A surface that mixes charged and polar side chains with aromatic rings and small hydrophobic patches poses a chemical problem: a binder must cover the greasy parts while giving each polar group it buries a replacement for water. The target here, superoxide dismutase, presents such a site, built mostly from helices.

The target sequence is: MAKEYYKLPPLAYGYDELEPYISEEQLRLHHDKHHQSYVDNLNSIIKMVEKAREEGKDYDYKAATKAASFNAGGNVLHDYFWWEMMPAEKAGEEPVGELLEQIKKDFGSFERFKKEFSQVALTVEGSGWAALTYCGDTHRLSPIQIEKHNVNVYPDYPIIMVLDMWEHAYYIDYRNEKAKFVDGFWNIINWEELDKHFKKYL

The starting design, an 80-residue minibinder, is: GEDDEGLSEEEKPEKLGYYFMIVEQMSQYLNEEEMEKFEENLSKLSLEEQKKIYNEIMNNLLSEELAKEIMAYVEEKANQ

This is the structural model for those sequences.
């Protein structure tokens, strides 16, 4: 039986279809190079560990578990990032369905949520993500900041939406103007797919 | 910067891509002060040197010890 490994998922849109908000050059590098590197490194770690187990050998347990966590986070968060976006001409202006109702409940309005999430993204220090999580115990959405790819992640709280605030995500198109990147992101969100995703946890 | 001289318009984004991929991996082990110095030194290196560093990271298990070795190597190369 062949062992299964991680794979870079294809985009659901063309490399130039998120313009003018994310350039073709940016998307090609971000998806084909950055995300692919997390996939490759994670698989390399898995294979090294499997070989060590088969041979009855030790491996560097601390380094392997830290590197796997980092690269798995990088892989999964980028999956969410690609999945949640779509061409601007097809994107809705606002959330829909159950997600919209939950946003209204928790934040009072989409406008307030947009403001809070944007500020959470803009205040990420160094390399990291803004993410929207859902707590099934209290039925609440909460914005969080994830450091790197794997620090400050809430255990067992599904991630509903993410925004990559690593410089690799915006520097080609926006240089140091992070606010323009964040403002642009709101034009390319696939709200219907986010609602489908959110409903899995209701 | 000065290290970008002689690169085609297609090679400049490639070099920036390697730069960020290296910085991302190194951030696992370097603190804020170390990262600032590392980023400055790495930016001075050629595309070919950055490819070499990236390949070293991807072909090995990146540990704190290897990260410190890479940091020292990049500093040495940046000062040549």
């Amino acid at each position: 039986m062949a062992k299964e490994y991680y794979k870079l998922p294809p985009l659901a849109y063309g490399y130039d279809e998120l313009e003018p908000y994310i350039s073709e050059e940016q998307l090609r590098l971000h998806h084909d190079k950055h995300h692919q590197s997390y996939v490759d490194n994670l698989n390399s770690i898995i294979k090294m560990v499997e070989k060590a187990r088969e041979e009855g050998k030790d491996y560097d347990y601390k380094a392997a578990t830290k590197a796997a966590s980092f690269n798995a986070g990088g892989n999964v968060l980028h999956d969410y990032f690609w999945w949640e976006m779509m061409p601007a001409e097809k994107a809705g202006e606002e959330p829909v369905g159950e997600l919209l109702e939950q946003i209204k409940k928790d934040f009072g309005s989409f406008e307030r949520f947009k403001k809070e999430f944007s500020q959470v993204a803009l205040t990420v220090e160094g390399s990291g993500w803004a993410a929207l999580t859902y707590c099934g115990d209290t039925h609440r959405l909460s914005p969080i900041q994830i450091e790197k790819h794997n620090v400050n992640v809430y255990p067992d709280y599904p991630i509903i939406m993410v925004l990559d605030m690593w410089e690799h995500a915006y520097y080609i198109d926006y240089r140091n103007e992070k606010a323009k990147f964040v403002d642009g992101f709101w034009n390319i969100i696939n709200w219907e797919e986010l609602d489908k995703h959110f409903k899995k946890y209701l | 910067g000065e290290d970008d001289e002689g690169l085609s318009e297609e090679e400049k984004p490639e070099k920036l891509g390697y730069y960020f991929m290296i910085v991302e991996q190194m951030s696992q082990y370097l603190n804020e002060e170390e990262m600032e110095k590392f980023e400055e030194n790495l930016s001075k290196l050629s595309l070919e040197e950055q490819k070499k560093i990236y390949n070293e990271i991807m072909n090995n298990l990146l540990s704190e010890e290897l990260a410190k070795e890479i940091m020292a190597y990049v500093e040495e190369k940046a000062n040549q």

Binder helix 1 supplies most of the starting interface, running from target E25 and I172, past H34 and H168, to F70 and K66. Binder helix 3 rests against target S37 and N41, and the loop after it reaches target A63 and A64. All structures and outcomes here are computed from models of the interface, and none is measured. Each candidate is made from the incumbent, the best design so far, and compared with it.

Q: What happens when M21D replaces a methionine in binder helix 1 with aspartate?

A: The result is a large predicted gain, and this candidate becomes the incumbent. The methionine simply lies against target K33 and H34. Aspartate keeps touching H34, forms a salt bridge with K33 and hydrogen bonds to target H34 and S37, so a short carboxylate appears to suit this polar cluster. Elsewhere, binder Y18 now meets target K33, binder Y54 hydrogen bonds to target S37, and binder L61 reaches target M48.

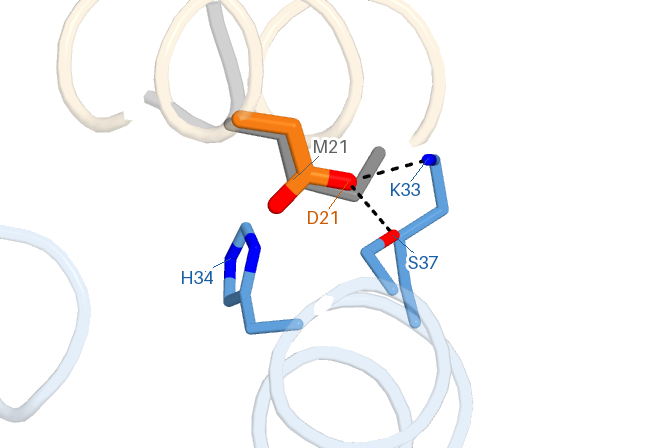
M21D is shown with the old side chain in gray, the new one in orange, and target K33, H34 and S37 in blue. Each close-up shows one of several predicted models, with close polar atoms joined by dashes; the discussion ignores those that don't recur across predictions.

Q: How does S63L, in the loop after binder helix 3, fare?

A: It is predicted to be very damaging and is dropped. The serine only grazes target D60 and A63, yet with leucine the binder cannot be placed reliably. Such light contacts do not explain the loss.

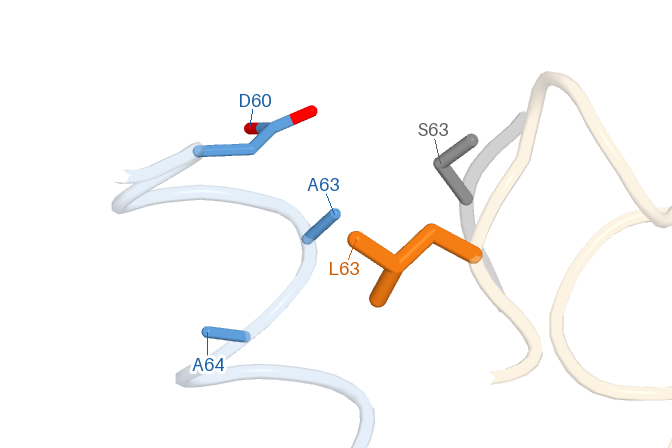
S63L is shown near target D60, A63 and A64.

Q: What about P13V and S27W in helix 1, together with Y54L in helix 3?

A: This candidate is predicted to bind much more weakly, so the incumbent stays. Beforehand, binder P13 rests on target E25, binder S27 skims target F70, K148 and W166, and binder Y54 hydrogen bonds to target S37. Afterward there is no dependable model of the complex, and this candidate alone cannot divide the blame among its mutations.

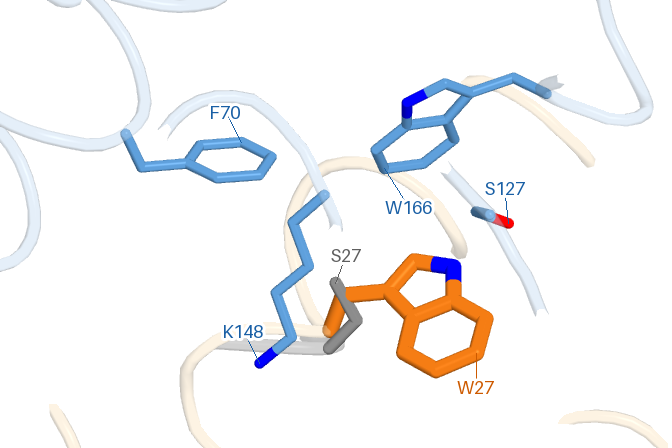
S27W is shown with target F70, S127, K148 and W166.

Q: What does D21Q, exchanging the helix 1 aspartate for a longer, neutral amide, do?

A: It brings a large predicted loss, and D21 is retained. Glutamine still hydrogen bonds to target H34, but the salt bridge to target K33 disappears and the hydrogen bond to target S37 becomes simple contact. Binder Y18 and L61 also let go of target K33 and M48, respectively. Since methionine and glutamine both trail aspartate, negative charge, short reach or both probably matter here.

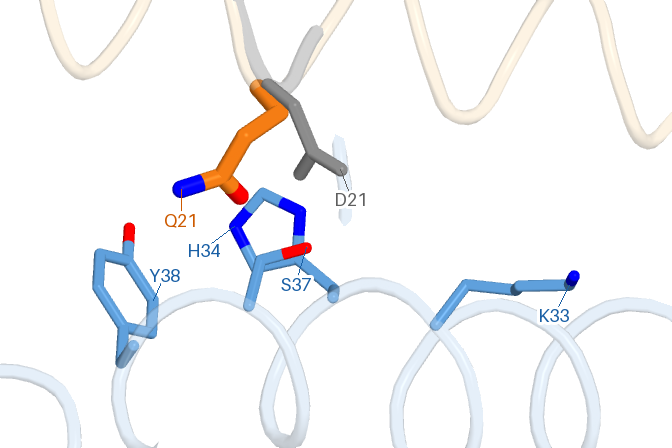
D21Q is shown beside target K33, H34, S37 and Y38.

Q: How does the design respond to F20T in helix 1?

A: The mutation is predicted to be strongly deleterious and is not kept. The phenylalanine ring lies against target H34, E167, H168 and Y171, whereas the threonine candidate finds no convincing placement. A small, branched side chain probably cannot span this largely aromatic patch.

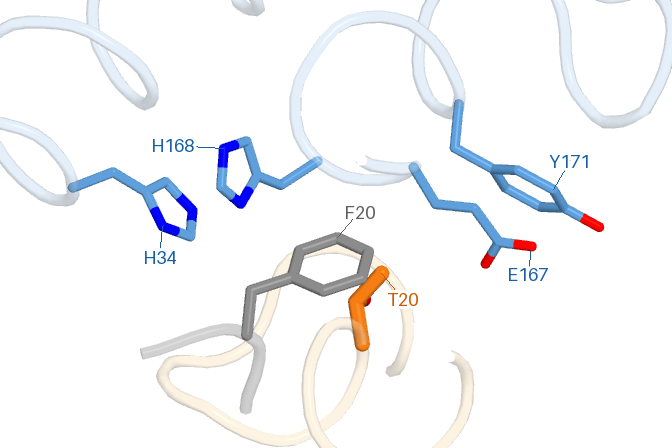
F20T is shown among target H34, E167, H168 and Y171.

Q: What follows from L61I, which swaps a loop leucine for its isomer?

A: It is predicted to be neutral, and the incumbent keeps L61. Both side chains contact target M48, A63 and A64, suggesting that this hydrophobic patch accepts either shape. A backbone hydrogen bond appears between binder M58 and target S44 without bringing a clear advantage.

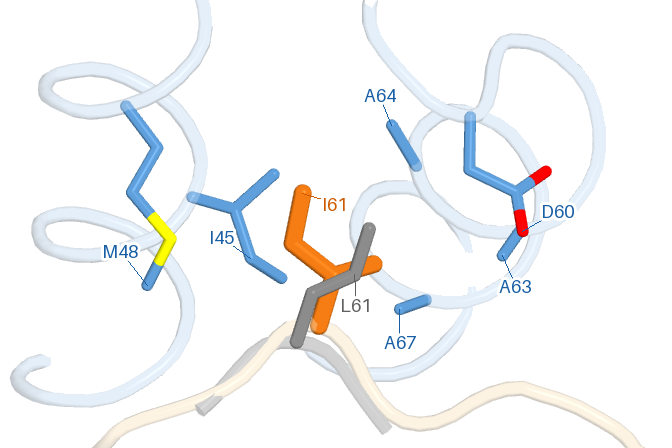
L61I is shown with target I45, M48, D60, A63, A64 and A67.

Q: What if Q25H in helix 1 is combined with L62S and S63K in the loop?

A: Predicted binding is far weaker, and none of the three is carried forward. In the incumbent, binder Q25 hydrogen bonds to target N41 and N71 and lies on target F70, while binder L62 and S63 only brush the surface around target A63. The candidate has no trustworthy bound arrangement. Histidine may fail to reproduce the amide's hydrogen bonds, but the loop mutations could also be responsible, especially given S63L.

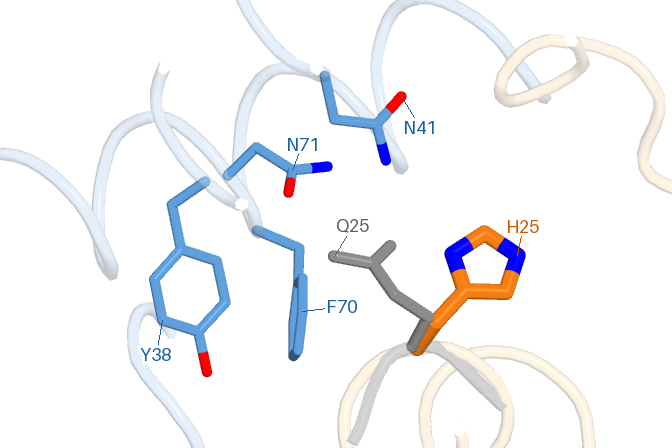
Q25H is laid onto the earlier design's pose, with target Y38, N41, F70 and N71.

Q: What is the effect of F20Y, which adds a hydroxyl to the ring in helix 1?

A: The predicted loss is large, so F20 stays. Phenylalanine's fit against target H34, E167, H168 and Y171 gives way to a complex too uncertain to interpret. The hydroxyl may lack room or a partner in this particular design, though no contacts are available to confirm that.

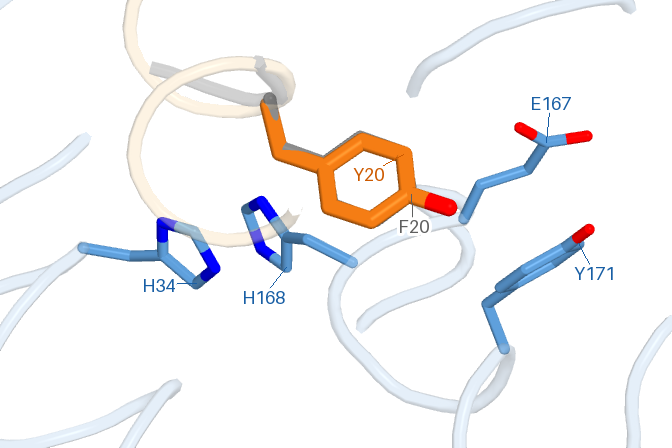
F20Y is overlaid on the earlier design's pose, with target H34, E167, H168 and Y171.

Q: How does Y54L in helix 3 behave on its own?

A: It is predicted to be highly damaging and is discarded. Tyrosine hydrogen bonds to target S37, which a leucine side chain cannot do, and the model no longer settles on a placement. The hydroxyl, the ring's reach or both seem important. This mutation could be enough to account for the earlier loss with P13V and S27W, although it does not clear those two.

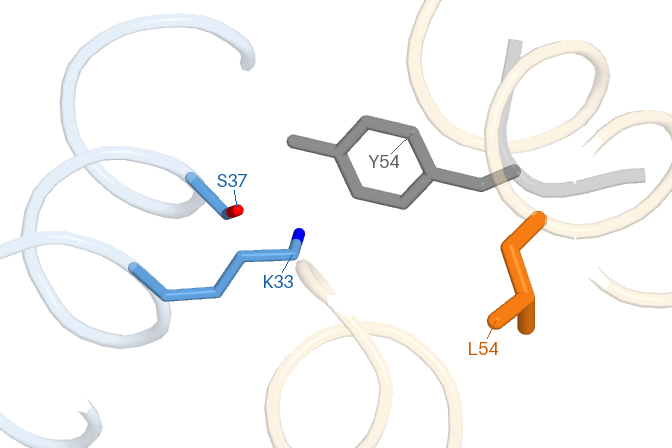
Y54L is laid onto the earlier design's pose, beside target K33 and S37.

Q: What comes of E24L, which puts a hydrophobic side chain in place of an acid in helix 1?

A: The candidate is expected to bind much more weakly, and the incumbent stands. Glutamate hydrogen bonds to target Y38 and H168 and rests against W166. Leucine touches target Y38, F70 and W166 but makes neither bond. Binder S27 gains a backbone hydrogen bond to target K148, while binder L61 loses target M48. Despite the surrounding rings, hydrophobic contact apparently cannot replace a polar partner here.

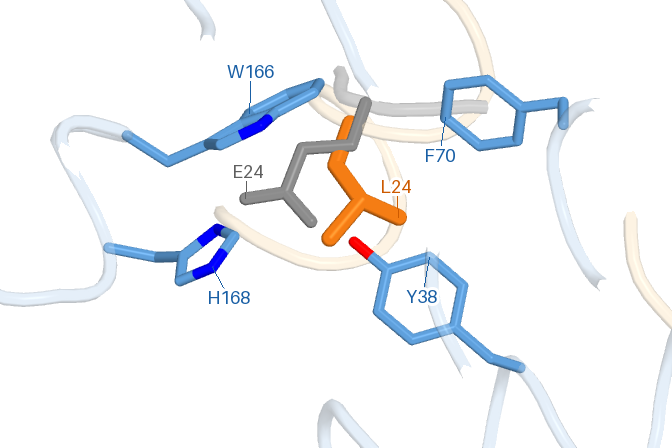
E24L is shown among target Y38, F70, W166 and H168.

Q: Where do E9Y and G17L in helix 1, plus Y54T in helix 3, lead?

A: They lead to a large predicted loss and are set aside. Before mutation, binder E9 has no consistent partner, binder G17 lies just within reach of target L29, K33 and H34, and binder Y54 bonds to target S37. No reliable complex emerges afterward. Leucine might crowd the space that glycine leaves, but losing Y54 is also a plausible cause.

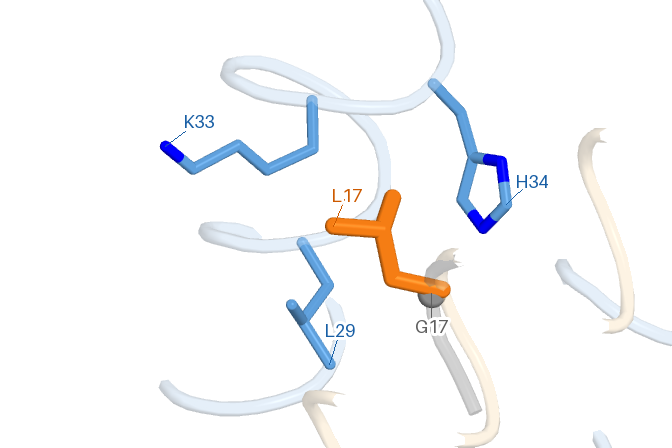
G17L is shown facing target L29, K33 and H34.

Q: What does P13L, early in helix 1, do by itself?

A: It is predicted to be advantageous and joins M21D in the new incumbent. Proline touches only target E25, whereas leucine keeps that contact and extends to target L29 and I172. Covering these hydrophobic side chains is a likely source of the gain, and removing a proline may also steady the helix.

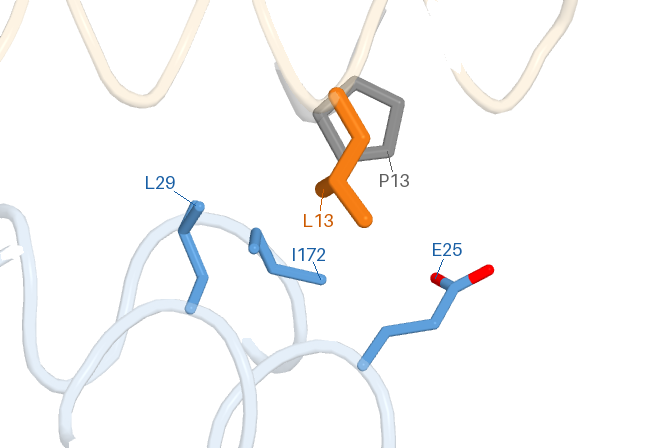
P13L is shown with target E25, L29 and I172.

Q: How do F20Y and E24D in helix 1 fare alongside E39K in helix 2?

A: This candidate is predicted to bind more tightly, and all three mutations enter the incumbent. Binder Y20 keeps the ring's contacts with target H34, E167 and H168, gives up Y171, and adds a hydrogen bond to E167. The shorter binder D24 still touches target W166 and bonds to H168, but no longer bonds to Y38. Binder position 39, previously without a lasting contact, now forms a salt bridge with target E167.

F20Y alone is predicted to be very damaging in the earlier incumbent, so its effect evidently depends on context. The shorter acid or the new lysine may help accommodate the hydroxyl, and binder L13 is now present too. No single mutation can take the credit.

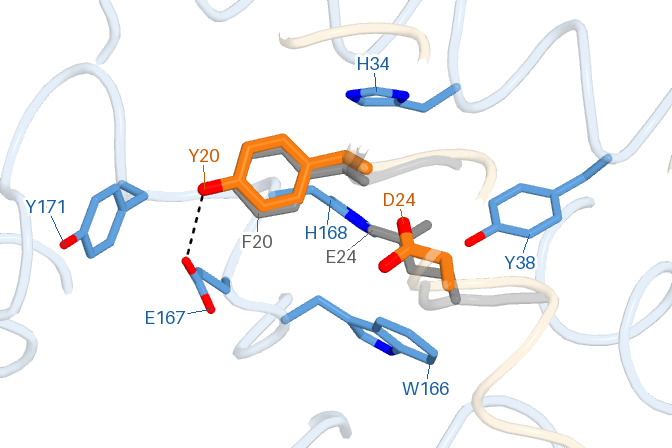
F20Y and E24D are shown with target H34, Y38, W166, E167, H168 and Y171.

Q: What happens with L13Y and Y20F in helix 1 and L61I in the loop?

A: The set is predicted to be tolerated, with no clear gain, so the incumbent is unchanged. Like leucine, binder Y13 contacts target E25 and L29, and it adds hydrogen bonds to their backbone. Binder F20 loses the hydrogen bond to target E167 but regains Y171, and binder I61 trades target I45 for M48. Binder Y54 gains packing against target S37, and binder M58 a backbone hydrogen bond to target S44. These changes may each be small, or they may cancel.

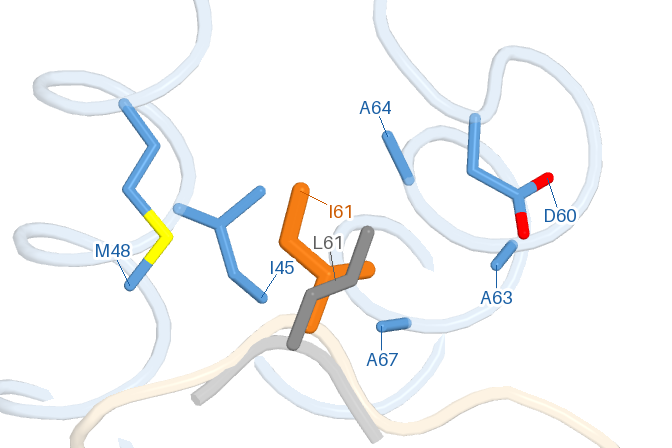
L61I is shown beside target I45, M48, D60, A63, A64 and A67.

Q: What does L61K, placing a positive charge in the loop, bring?

A: It is predicted to be severely deleterious, and L61 remains. Leucine covers target I45, A63 and A64, while lysine contacts only target M48. Although binder D24 gains packing with target H168, binder Y20 loses its bond to target E167, and binder Q25 and Y29 come off target F70 and K66, respectively. A charge probably suits this hydrophobic patch poorly, unsettling helix 1 as well.

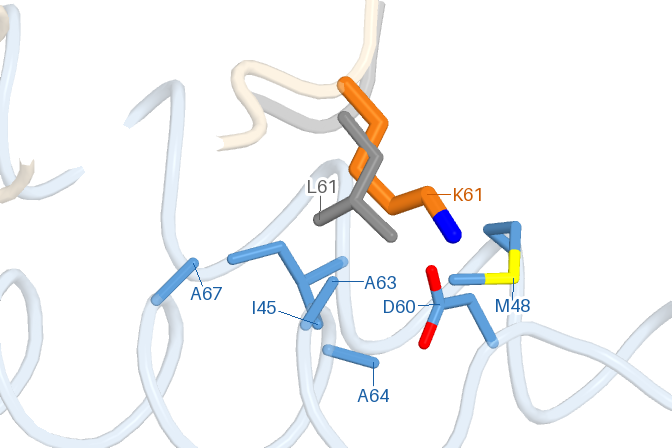
L61K is shown with target I45, M48, D60, A63, A64 and A67.

The best design overall carries P13L, F20Y, M21D, E24D and E39K. Its interface is modelled with confidence, and it is predicted to bind far more tightly than the starting design.

Its sequence is: GEDDEGLSEEEKLEKLGYYYDIVDQMSQYLNEEEMEKFKENLSKLSLEEQKKIYNEIMNNLLSEELAKEIMAYVEEKANQ

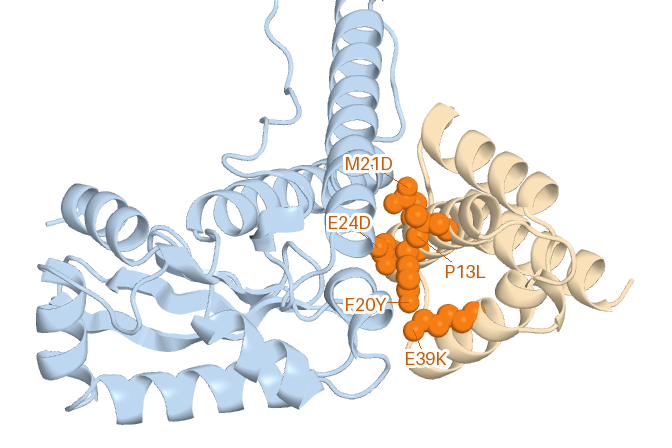
The whole final complex is shown with the target in pale blue, the binder in pale orange, and side chains that differ from the start as orange spheres.

For this target, the predictions favor a binder whose helix 1 pairs polar groups precisely and has hydrophobic support on either side. The clearest preference is for aspartate at binder position 21, facing target K33, H34 and S37. Binder position 24 favors an acid that bonds to target H168, and position 20 an aromatic ring. Tyrosine is favored there only in the company of binder L13, D24 and K39, the last pairing with target E167.

Around this center, the models favor leucine at binder position 13 against target L29, tyrosine at 54 for target S37, and leucine or isoleucine at 61 over target A63 and A64. Binder Q25 bonds to target N41 and N71, although it is never tested alone. The predictions argue against neutral replacements for binder D21, leucine at 24, 54 or 63, a small side chain such as threonine at 20, and lysine at 61.